The target was a HIRAN domain-containing protein from Pseudomonadota, possibly a single domain of the full protein. Its binding site combined a strand near the N-terminus, a neighbouring helix and loops that included the C-terminal tail.

Target sequence: MEVEIFGPGLFAVQVVGESRRQGVLAAAAARGGEVSAVLRPEDDNPHDPNAVRVEIEGQLCGYLPRDTARLYRGNLAAAGDARLVVRCRARIAGGFLRPDGARAYYGLKLDLPPMVEE

Starting nanobody (VHH): QVQLQESGGGLVQPGSSLRLSCAASGFTFSDYTMHWVRQAPGKGPEWVSSISSDSSTINYATSVKGRFSISRDNPSKTLYLQMNSLRPEDSAVYYCARETSPKPNPNWPILDYRGQGTQVTVSS

In silico complex, binder last:
């Protein structure tokens, strides 16, 4: 079951691993830069049992950072069930040309409630 | 099964008022915190307001505070949103939504069901 969660509108949570998923992020930026992101627990991740996939329109865009994923799972467990698939607001960042002509990678920021140690 | 049915939307001029209703069924309405969420074309959904099961805790998004009033009538299983002094930027589909647990977490409200929405259009 997919559920919704709303943050304070700050879009402060950074997604990582998006350097290999630039196509989907660039397309979203062209459409106005705000999207809905789906956060899917990935319990069978061999590198991090707390891993949380971040998807846009069914496509993998990256992961929550390791420490963020641990806190996220703890807070989600306290609010209901740590395995819930959650939809939240997301905003595309970056992708501008730097003074040296290189393009900054597109990144993804999520709007989630503040996370605390549980 | 949980069902939520919004009504009361329409096309109005700026400065007008509208009252939205949400009829709930398939769960113990009086146990749940309820929310209003809106979504304008081309934008993500925006949280609007919440009301606790006994109406003792009410919250509003800054963009609507002072203009909108949330209420509920537990015997009739109905949630309301009174919208006054409407502005063009209030134009959206408005959804009522249920918080997933009868024991709310005020810091991490998770919404599990919403209705199909009612359209509000504010234009001159």
């Amino acid at each position: 079951m997919e559920v919704e969660i709303f943050g304070p509108g700050l879009f402060a949570v950074q997604v990582v691993g998006e350097s290999r998923r630039q196509g989907v992020l660039a397309a979203a930026a062209a459409r106005g830069g705000e999207v809905s992101a789906v956060l899917r627990p990935e319990d069978d991740n061999p590198h991090d049992p707390n891993a949380v996939r971040v998807e846009i329109e069914g496509q993998l865009c990256g992961y929550l950072p390791r420490d963020t994923a641990r806190l996220y799972r703890g807070n989600l467990a306290a609010a209901g069930d740590a395995r819930l698939v959650v939809r939240c607001r997301a905003r595309i960042a970056g992708g501008f040309l730097r003074p040296d002509g290189a393009r900054a990678y597109y990144g993804l920021k999520l709007d989630l409630p503040p996370m605390v140690e549980e | 099964q949980v069902q939520l049915q919004e009504s009361g939307g329409g096309l109005v001029q700026p400065g007008s008022s509208l009252r939205l209703s949400c009829a709930a069924s398939g769960f113990t309405f009086s146990d749940y915190t309820m929310h209003w969420v809106r979504q304008a074309p081309g934008k993500g959904p925006e949280w609007v307001s919440s009301i606790s099961s006994d109406s003792s805790t009410i919250n509003y998004a800054t963009s609507v505070k002072g203009r909108f009033s949330i209420s509920r009538d537990n015997p009739s299983k109905t949630l309301y949103l009174q919208m006054n002094s409407l502005r063009p930027e209030d134009s959206a589909v408005y959804y009522c939504a249920r918080e997933t647990s009868p024991k709310p977490n005020p810091n991490w409200p998770i919404l599990d069901y919403r209705g199909q929405g009612t359209q509000v259009t504010v234009s001159s």

Every structure and binding effect described here was computed, not measured. Numbering runs sequentially along each chain and follows no antibody scheme.

At the start, the binder's framework residues V37, P45 and W47 gathered around target F6, and its R114 formed a salt bridge with target E4. In CDR3, W108 lay among the target's strand, helix and tail, while I110 and L111 ran along the strand. Each round modified the best design so far, called the parent.

Round 1 tried P109I in CDR3, and the variant was predicted to bind the target worse. Proline had only grazed target E4 and I5. Isoleucine, which has the backbone NH that proline lacks, made a main-chain hydrogen bond with target F6, but binder W108 lost its packing on target M115. That loss may have offset the new bond, although the contacts did not settle the matter. The parent stayed.

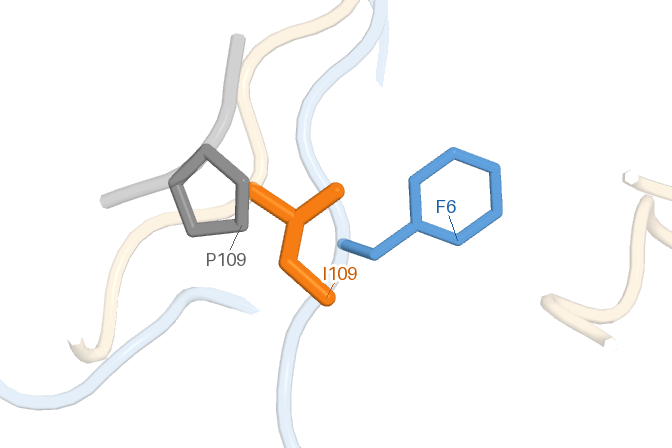
P109I beside target F6, with the old side chain in gray, the new one in orange and the target in blue. These views use one predicted model apiece and draw its polar contacts as dashes; the text goes by what most predictions agree on, which may be fewer bonds.

Round 2 tried L111V, also in CDR3, which probably bound about as strongly, according to the model. Valine kept leucine's backbone hydrogen bond with target E4 and its packing on F6, so the shorter side chain appeared sufficient. Binder I110 lost contact with target A79, and the substitution was not kept.

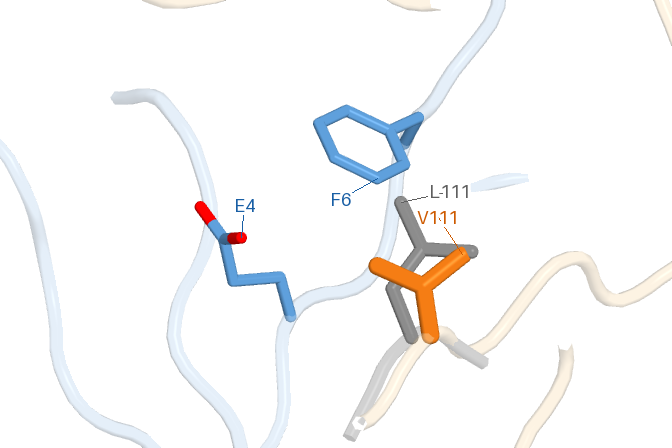
L111V with target E4 and F6.

Round 3 made T100Y, near the start of CDR3, and the variant was expected to show far stronger binding than the parent. Threonine had scarcely reached target A79, whereas tyrosine packed against G80 and L84 in the loop after the target's helix. The large ring presumably covered surface that threonine had left open. This variant became the parent.

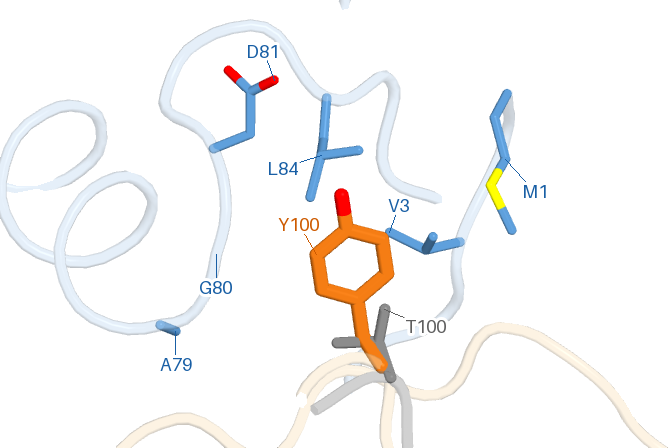
T100Y with target M1, V3, A79, G80, D81 and L84.

With I110V in round 4, the binder was predicted to grip the target about as tightly as the parent. Isoleucine had touched target I5, L76 and A79, while valine rested on V3 and I5. The exchange of helix contacts for more strand contact seemed roughly even, and I110 was retained.

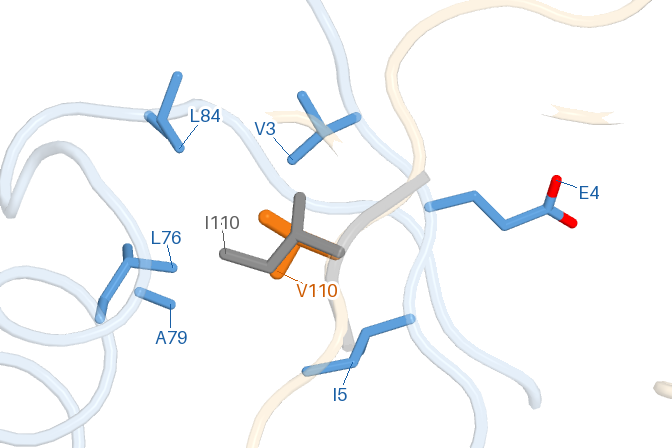
I110V among target V3, E4, I5, L76, A79 and L84.

Round 5 logged P109I again, now alongside Y100. Predicted affinity for the target: improved. In place of proline's glancing contacts, isoleucine again formed the backbone bond with target F6, and this time also packed against it. Binder Y100 traded its contact with target G80 for packing on V3 and a hydrogen bond to D81, and several contacts along the helix shifted. The reversal from round 1 suggested that Y100 had changed how the loop sat. I109 was carried forward.

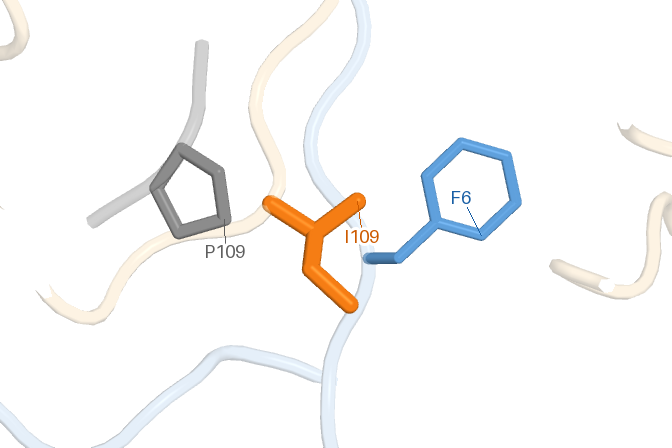
P109I next to target F6.

Round 6 combined N105Y/P106K/L111V, all in CDR3, and the variant was computed to bind the target better. Asparagine had offered a hydrogen bond to target N75. Tyrosine kept it, added one to target E118, and lay against N75, A78, A79 and E118, spanning helix and tail. Where proline had made no lasting contact, K106 packed on target V116 and paired its positive charge with E118. V111 preserved leucine's contacts. The gain plausibly came from positions 105 and 106, though this round isolated neither. All three substitutions entered the parent.

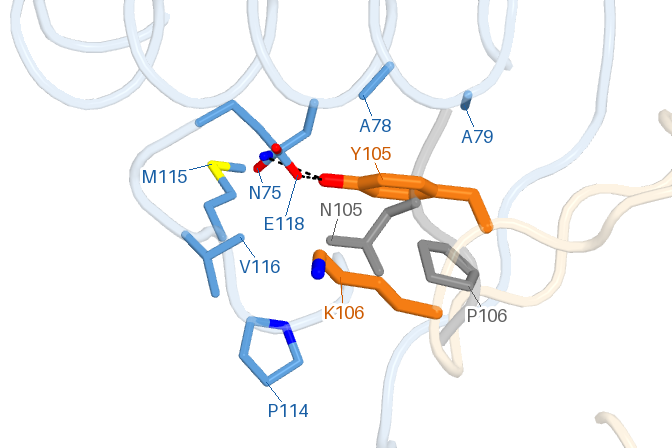
N105Y/P106K with target N75, A78, A79, P114, M115, V116 and E118.

Round 7 tried Y105I, which by the prediction probably bound far less strongly. Isoleucine still touched target N75 and A79, but it gave up A78 and E118 and had no hydroxyl for hydrogen bonding. Binder K106 also slipped off target V116. Hydrophobic bulk alone seemed a poor substitute for tyrosine, and the parent stood.

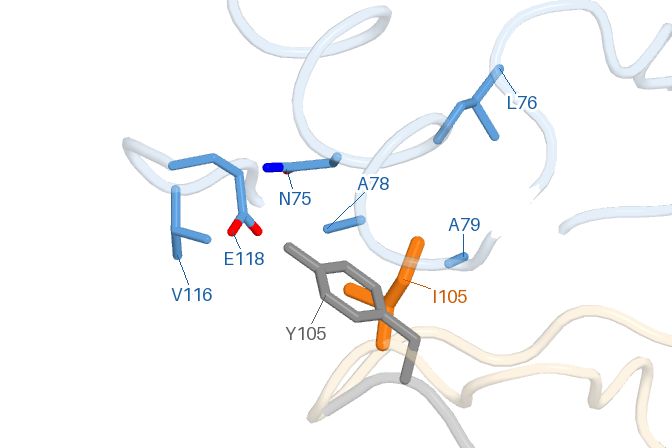
Y105I with target N75, L76, A78, A79, V116 and E118.

Round 8 made Y100I/K106P/D112V, for which weaker binding than the parent's was expected. I100 held target V3 and L84 but not M1, and P106 gave up the packing and salt bridge with the target's tail. V112, late in CDR3, added target V3 to aspartate's contact with M1, while binder R114 lost its salt bridge with target E4. The cost could not be assigned to any one substitution, and none was kept.

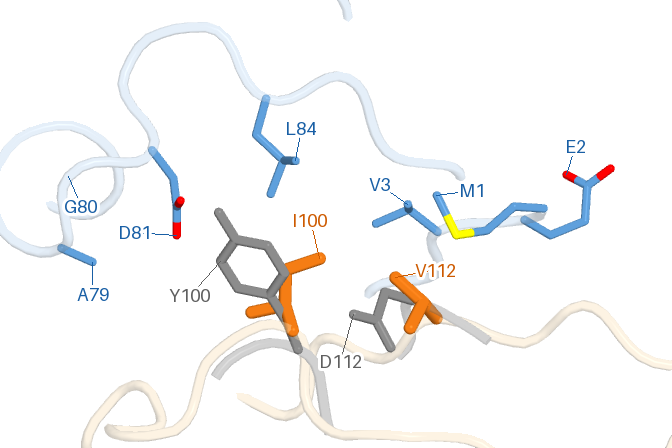
Y100I/D112V with target M1, E2, V3, A79, G80, D81 and L84.

Once V111L was made in round 9, the modelled grip was about as tight as the parent's. Leucine made the same backbone bond with target E4 and the same contact with F6, echoing round 2. A hydrogen bond from binder G44 to target E34 disappeared with little apparent cost. V111 remained.

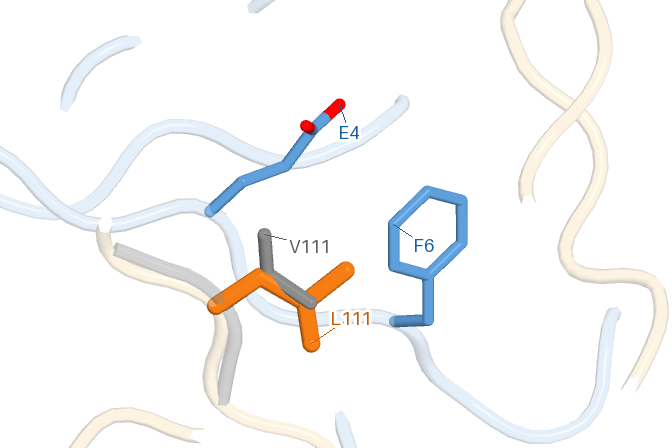
V111L with target E4 and F6.

Round 10 logged Y100L/Y105S/V111L. Predicted affinity: much worsened. L100 only brushed the target where tyrosine had packed on M1, V3 and L84, and S105 had no stable contact with helix or tail. L111 behaved like valine. Since V111L alone had been neutral, removing the tyrosines was the likely cause. The variant was set aside.

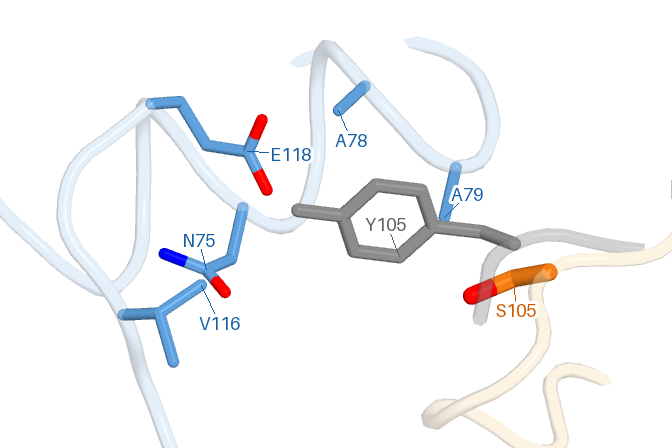
Y105S with target N75, A78, A79, V116 and E118.

Round 11 tried Y100G/Y105V/V111A, and the variant was predicted to bind the target far worse. Glycine, lacking a side chain, barely met target V3. V105 retained packing on the helix but lost the hydrogen bonds and the reach to target E118. Even alanine at 111 kept the contacts with target E4 and F6. New contacts from binder P102 and K103 to target G80 and A79 evidently did not compensate, and the parent was unchanged.

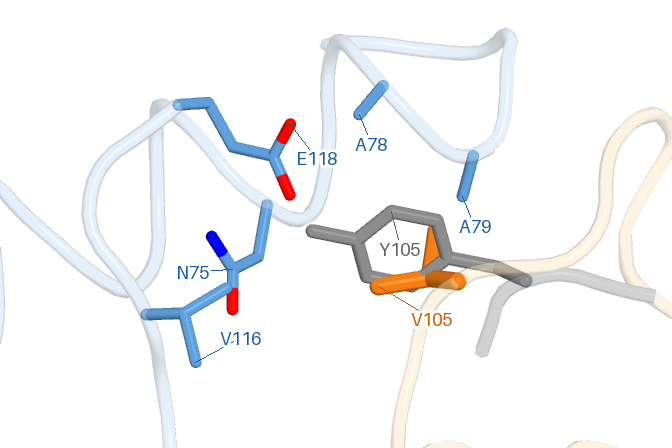
Y105V with target N75, A78, A79, V116 and E118.

Round 12 made Y100M alone, which in the model probably bound much less strongly. Methionine packed on target V3 and L84 but missed M1. Farther along the loop, binder Y105 lost its hold on target N75 and A78 and touched V116 instead. This suggested that the rigid ring at 100 both filled its own patch and helped position the rest of CDR3. Y100 stayed.

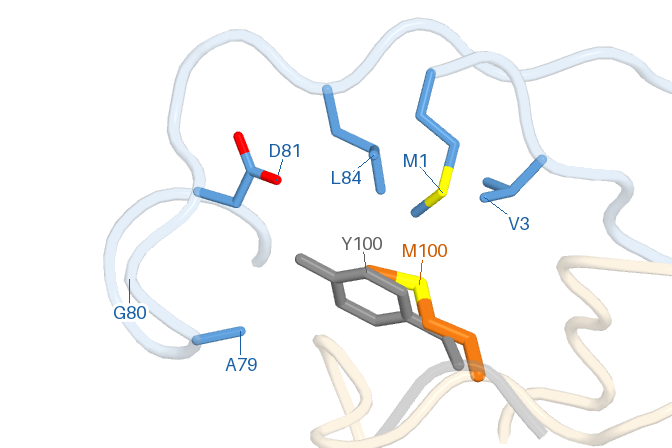
Y100M with target M1, V3, A79, G80, D81 and L84.

Round 13 combined Y100L/Y105S/W108K, with far weaker binding expected than for the parent. L100 packed only on target L84, and S105 just grazed target A79. K108 preserved tryptophan's hydrogen bond to the backbone of target P114 and added one to N75, but lost the nonpolar contact with I5. Both tyrosine replacements had also accompanied a large drop in round 10, so the effect of lysine itself remained unknown. Nothing was carried forward.

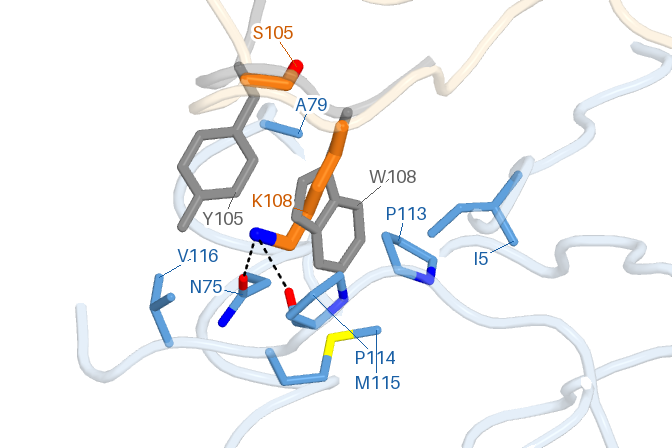
W108K/Y105S with target I5, N75, A79, P113, P114, M115 and V116.

With Y105T/W108V/V111I in round 14, the binder was computed to grip far more loosely than the parent. T105 touched target A78 and A79 without tyrosine's hydrogen bonds. V108 still packed on target I5 and P113, but it no longer reached N75 and lacked the indole NH to bond with the P114 backbone. I111 matched valine's contacts. Shrinking 105 and 108 probably explained the drop, in unknown proportions, and the parent was retained.

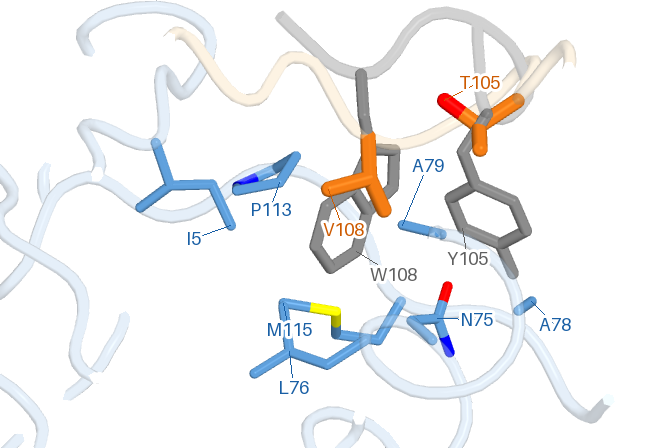
W108V/Y105T with target I5, N75, L76, A78, A79, P113 and M115.

Round 15 logged S101A/K106Y/V111F. Computed affinity: sharply worsened. In CDR3, A101 lost serine's faint contact with target A79, while F111 kept the usual contacts with target E4 and F6. Uncharged Y106 made neither the salt bridge with target E118 nor the contact with V116, and neighbouring binder Y105 lost its hydrogen bonds. The contacts pointed to position 106, but the other substitutions could have contributed. The variant was dropped.

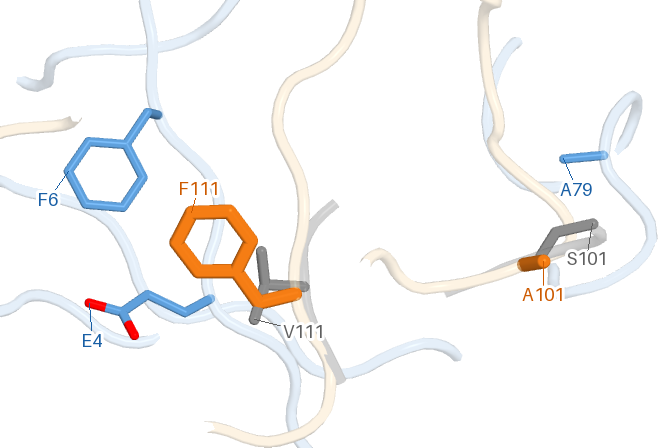
V111F/S101A with target E4, F6 and A79.

Round 16 tried Y105S by itself, and the variant was predicted to bind the target much worse. Serine has a hydroxyl but was apparently too short to place it near target N75 or E118, and it only skimmed A79. Binder K106 again left target V116. This substitution alone was therefore enough for a large drop like those in rounds 10 and 13. Y105 was kept.

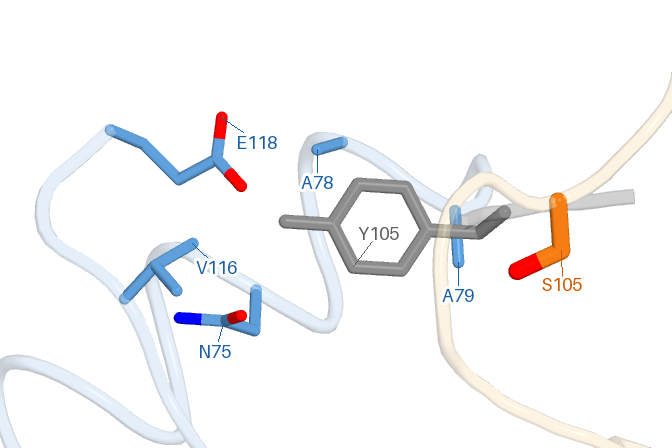
Y105S beside target N75, A78, A79, V116 and E118.

Round 17 made Y105H, which probably bound less strongly, as modelled. Histidine packed on target A78 and A79 but did not bond with N75 or E118, and binder K106 lost target V116. The drop was milder than with isoleucine or serine, suggesting that a flat ring recovered part of tyrosine's role. The parent stayed.

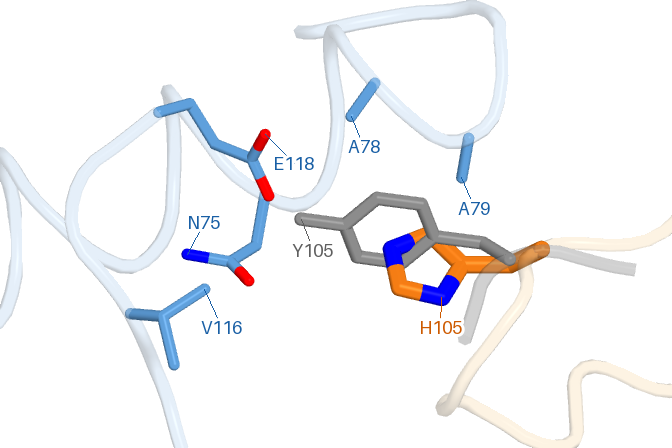
Y105H with target N75, A78, A79, V116 and E118.

Round 18 tried S101G, which was expected to show binding on par with the parent. Serine had hardly touched target A79 and glycine made no persistent contact, so there seemed little to lose. The substitution was not adopted.

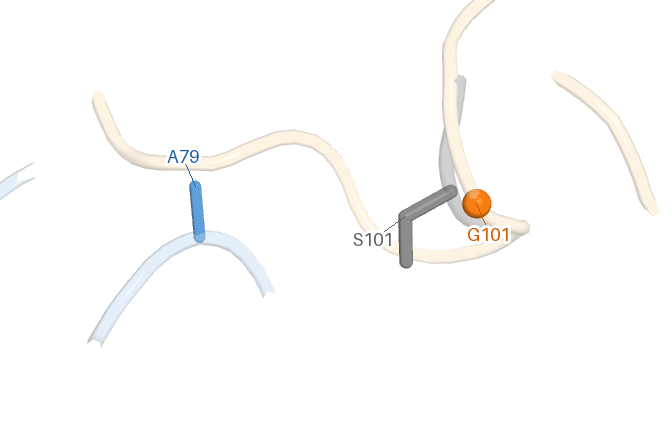
S101G near target A79.

The best design was the one from round 6, carrying T100Y/N105Y/P106K/P109I/L111V. It was predicted to bind far better than the start, and its interface was modelled with confidence.

Final sequence: QVQLQESGGGLVQPGSSLRLSCAASGFTFSDYTMHWVRQAPGKGPEWVSSISSDSSTINYATSVKGRFSISRDNPSKTLYLQMNSLRPEDSAVYYCAREYSPKPYKNWIIVDYRGQGTQVTVSS

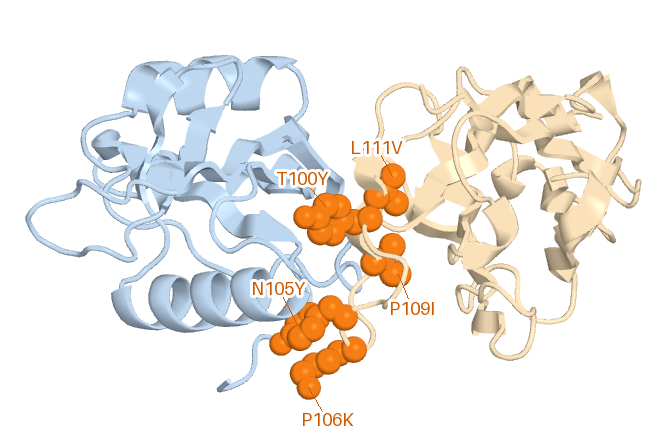
The whole final complex, with the target in pale blue, the binder in pale orange and the side chains that differ from the start as orange spheres.

For this target, the predictions favored a CDR3 that paired with the N-terminal strand and extended large side chains over the helix and loops. Binder position 100 did best with tyrosine against target M1, V3 and L84. Position 105 also did best with tyrosine, whose ring and hydroxyl could cover the helix and bond with target N75 and E118. Lysine at 106 complemented that same glutamate, and tryptophan at 108 linked target I5 to the tail, although neither position was varied alone.

Along the strand, the predictions favored isoleucine over proline at 109, but only once Y100 was present. Isoleucine or valine served at 110, and leucine or valine at 111, whose backbone bond to target E4 survived every side chain tried. The unvaried framework supplied packing around target F6 and a salt bridge to E4, and position 101 tolerated glycine. The changes to avoid were small or aliphatic replacements for either tyrosine, histidine at 105 and, less certainly, loss of the positive charge at 106 or the indole at 108.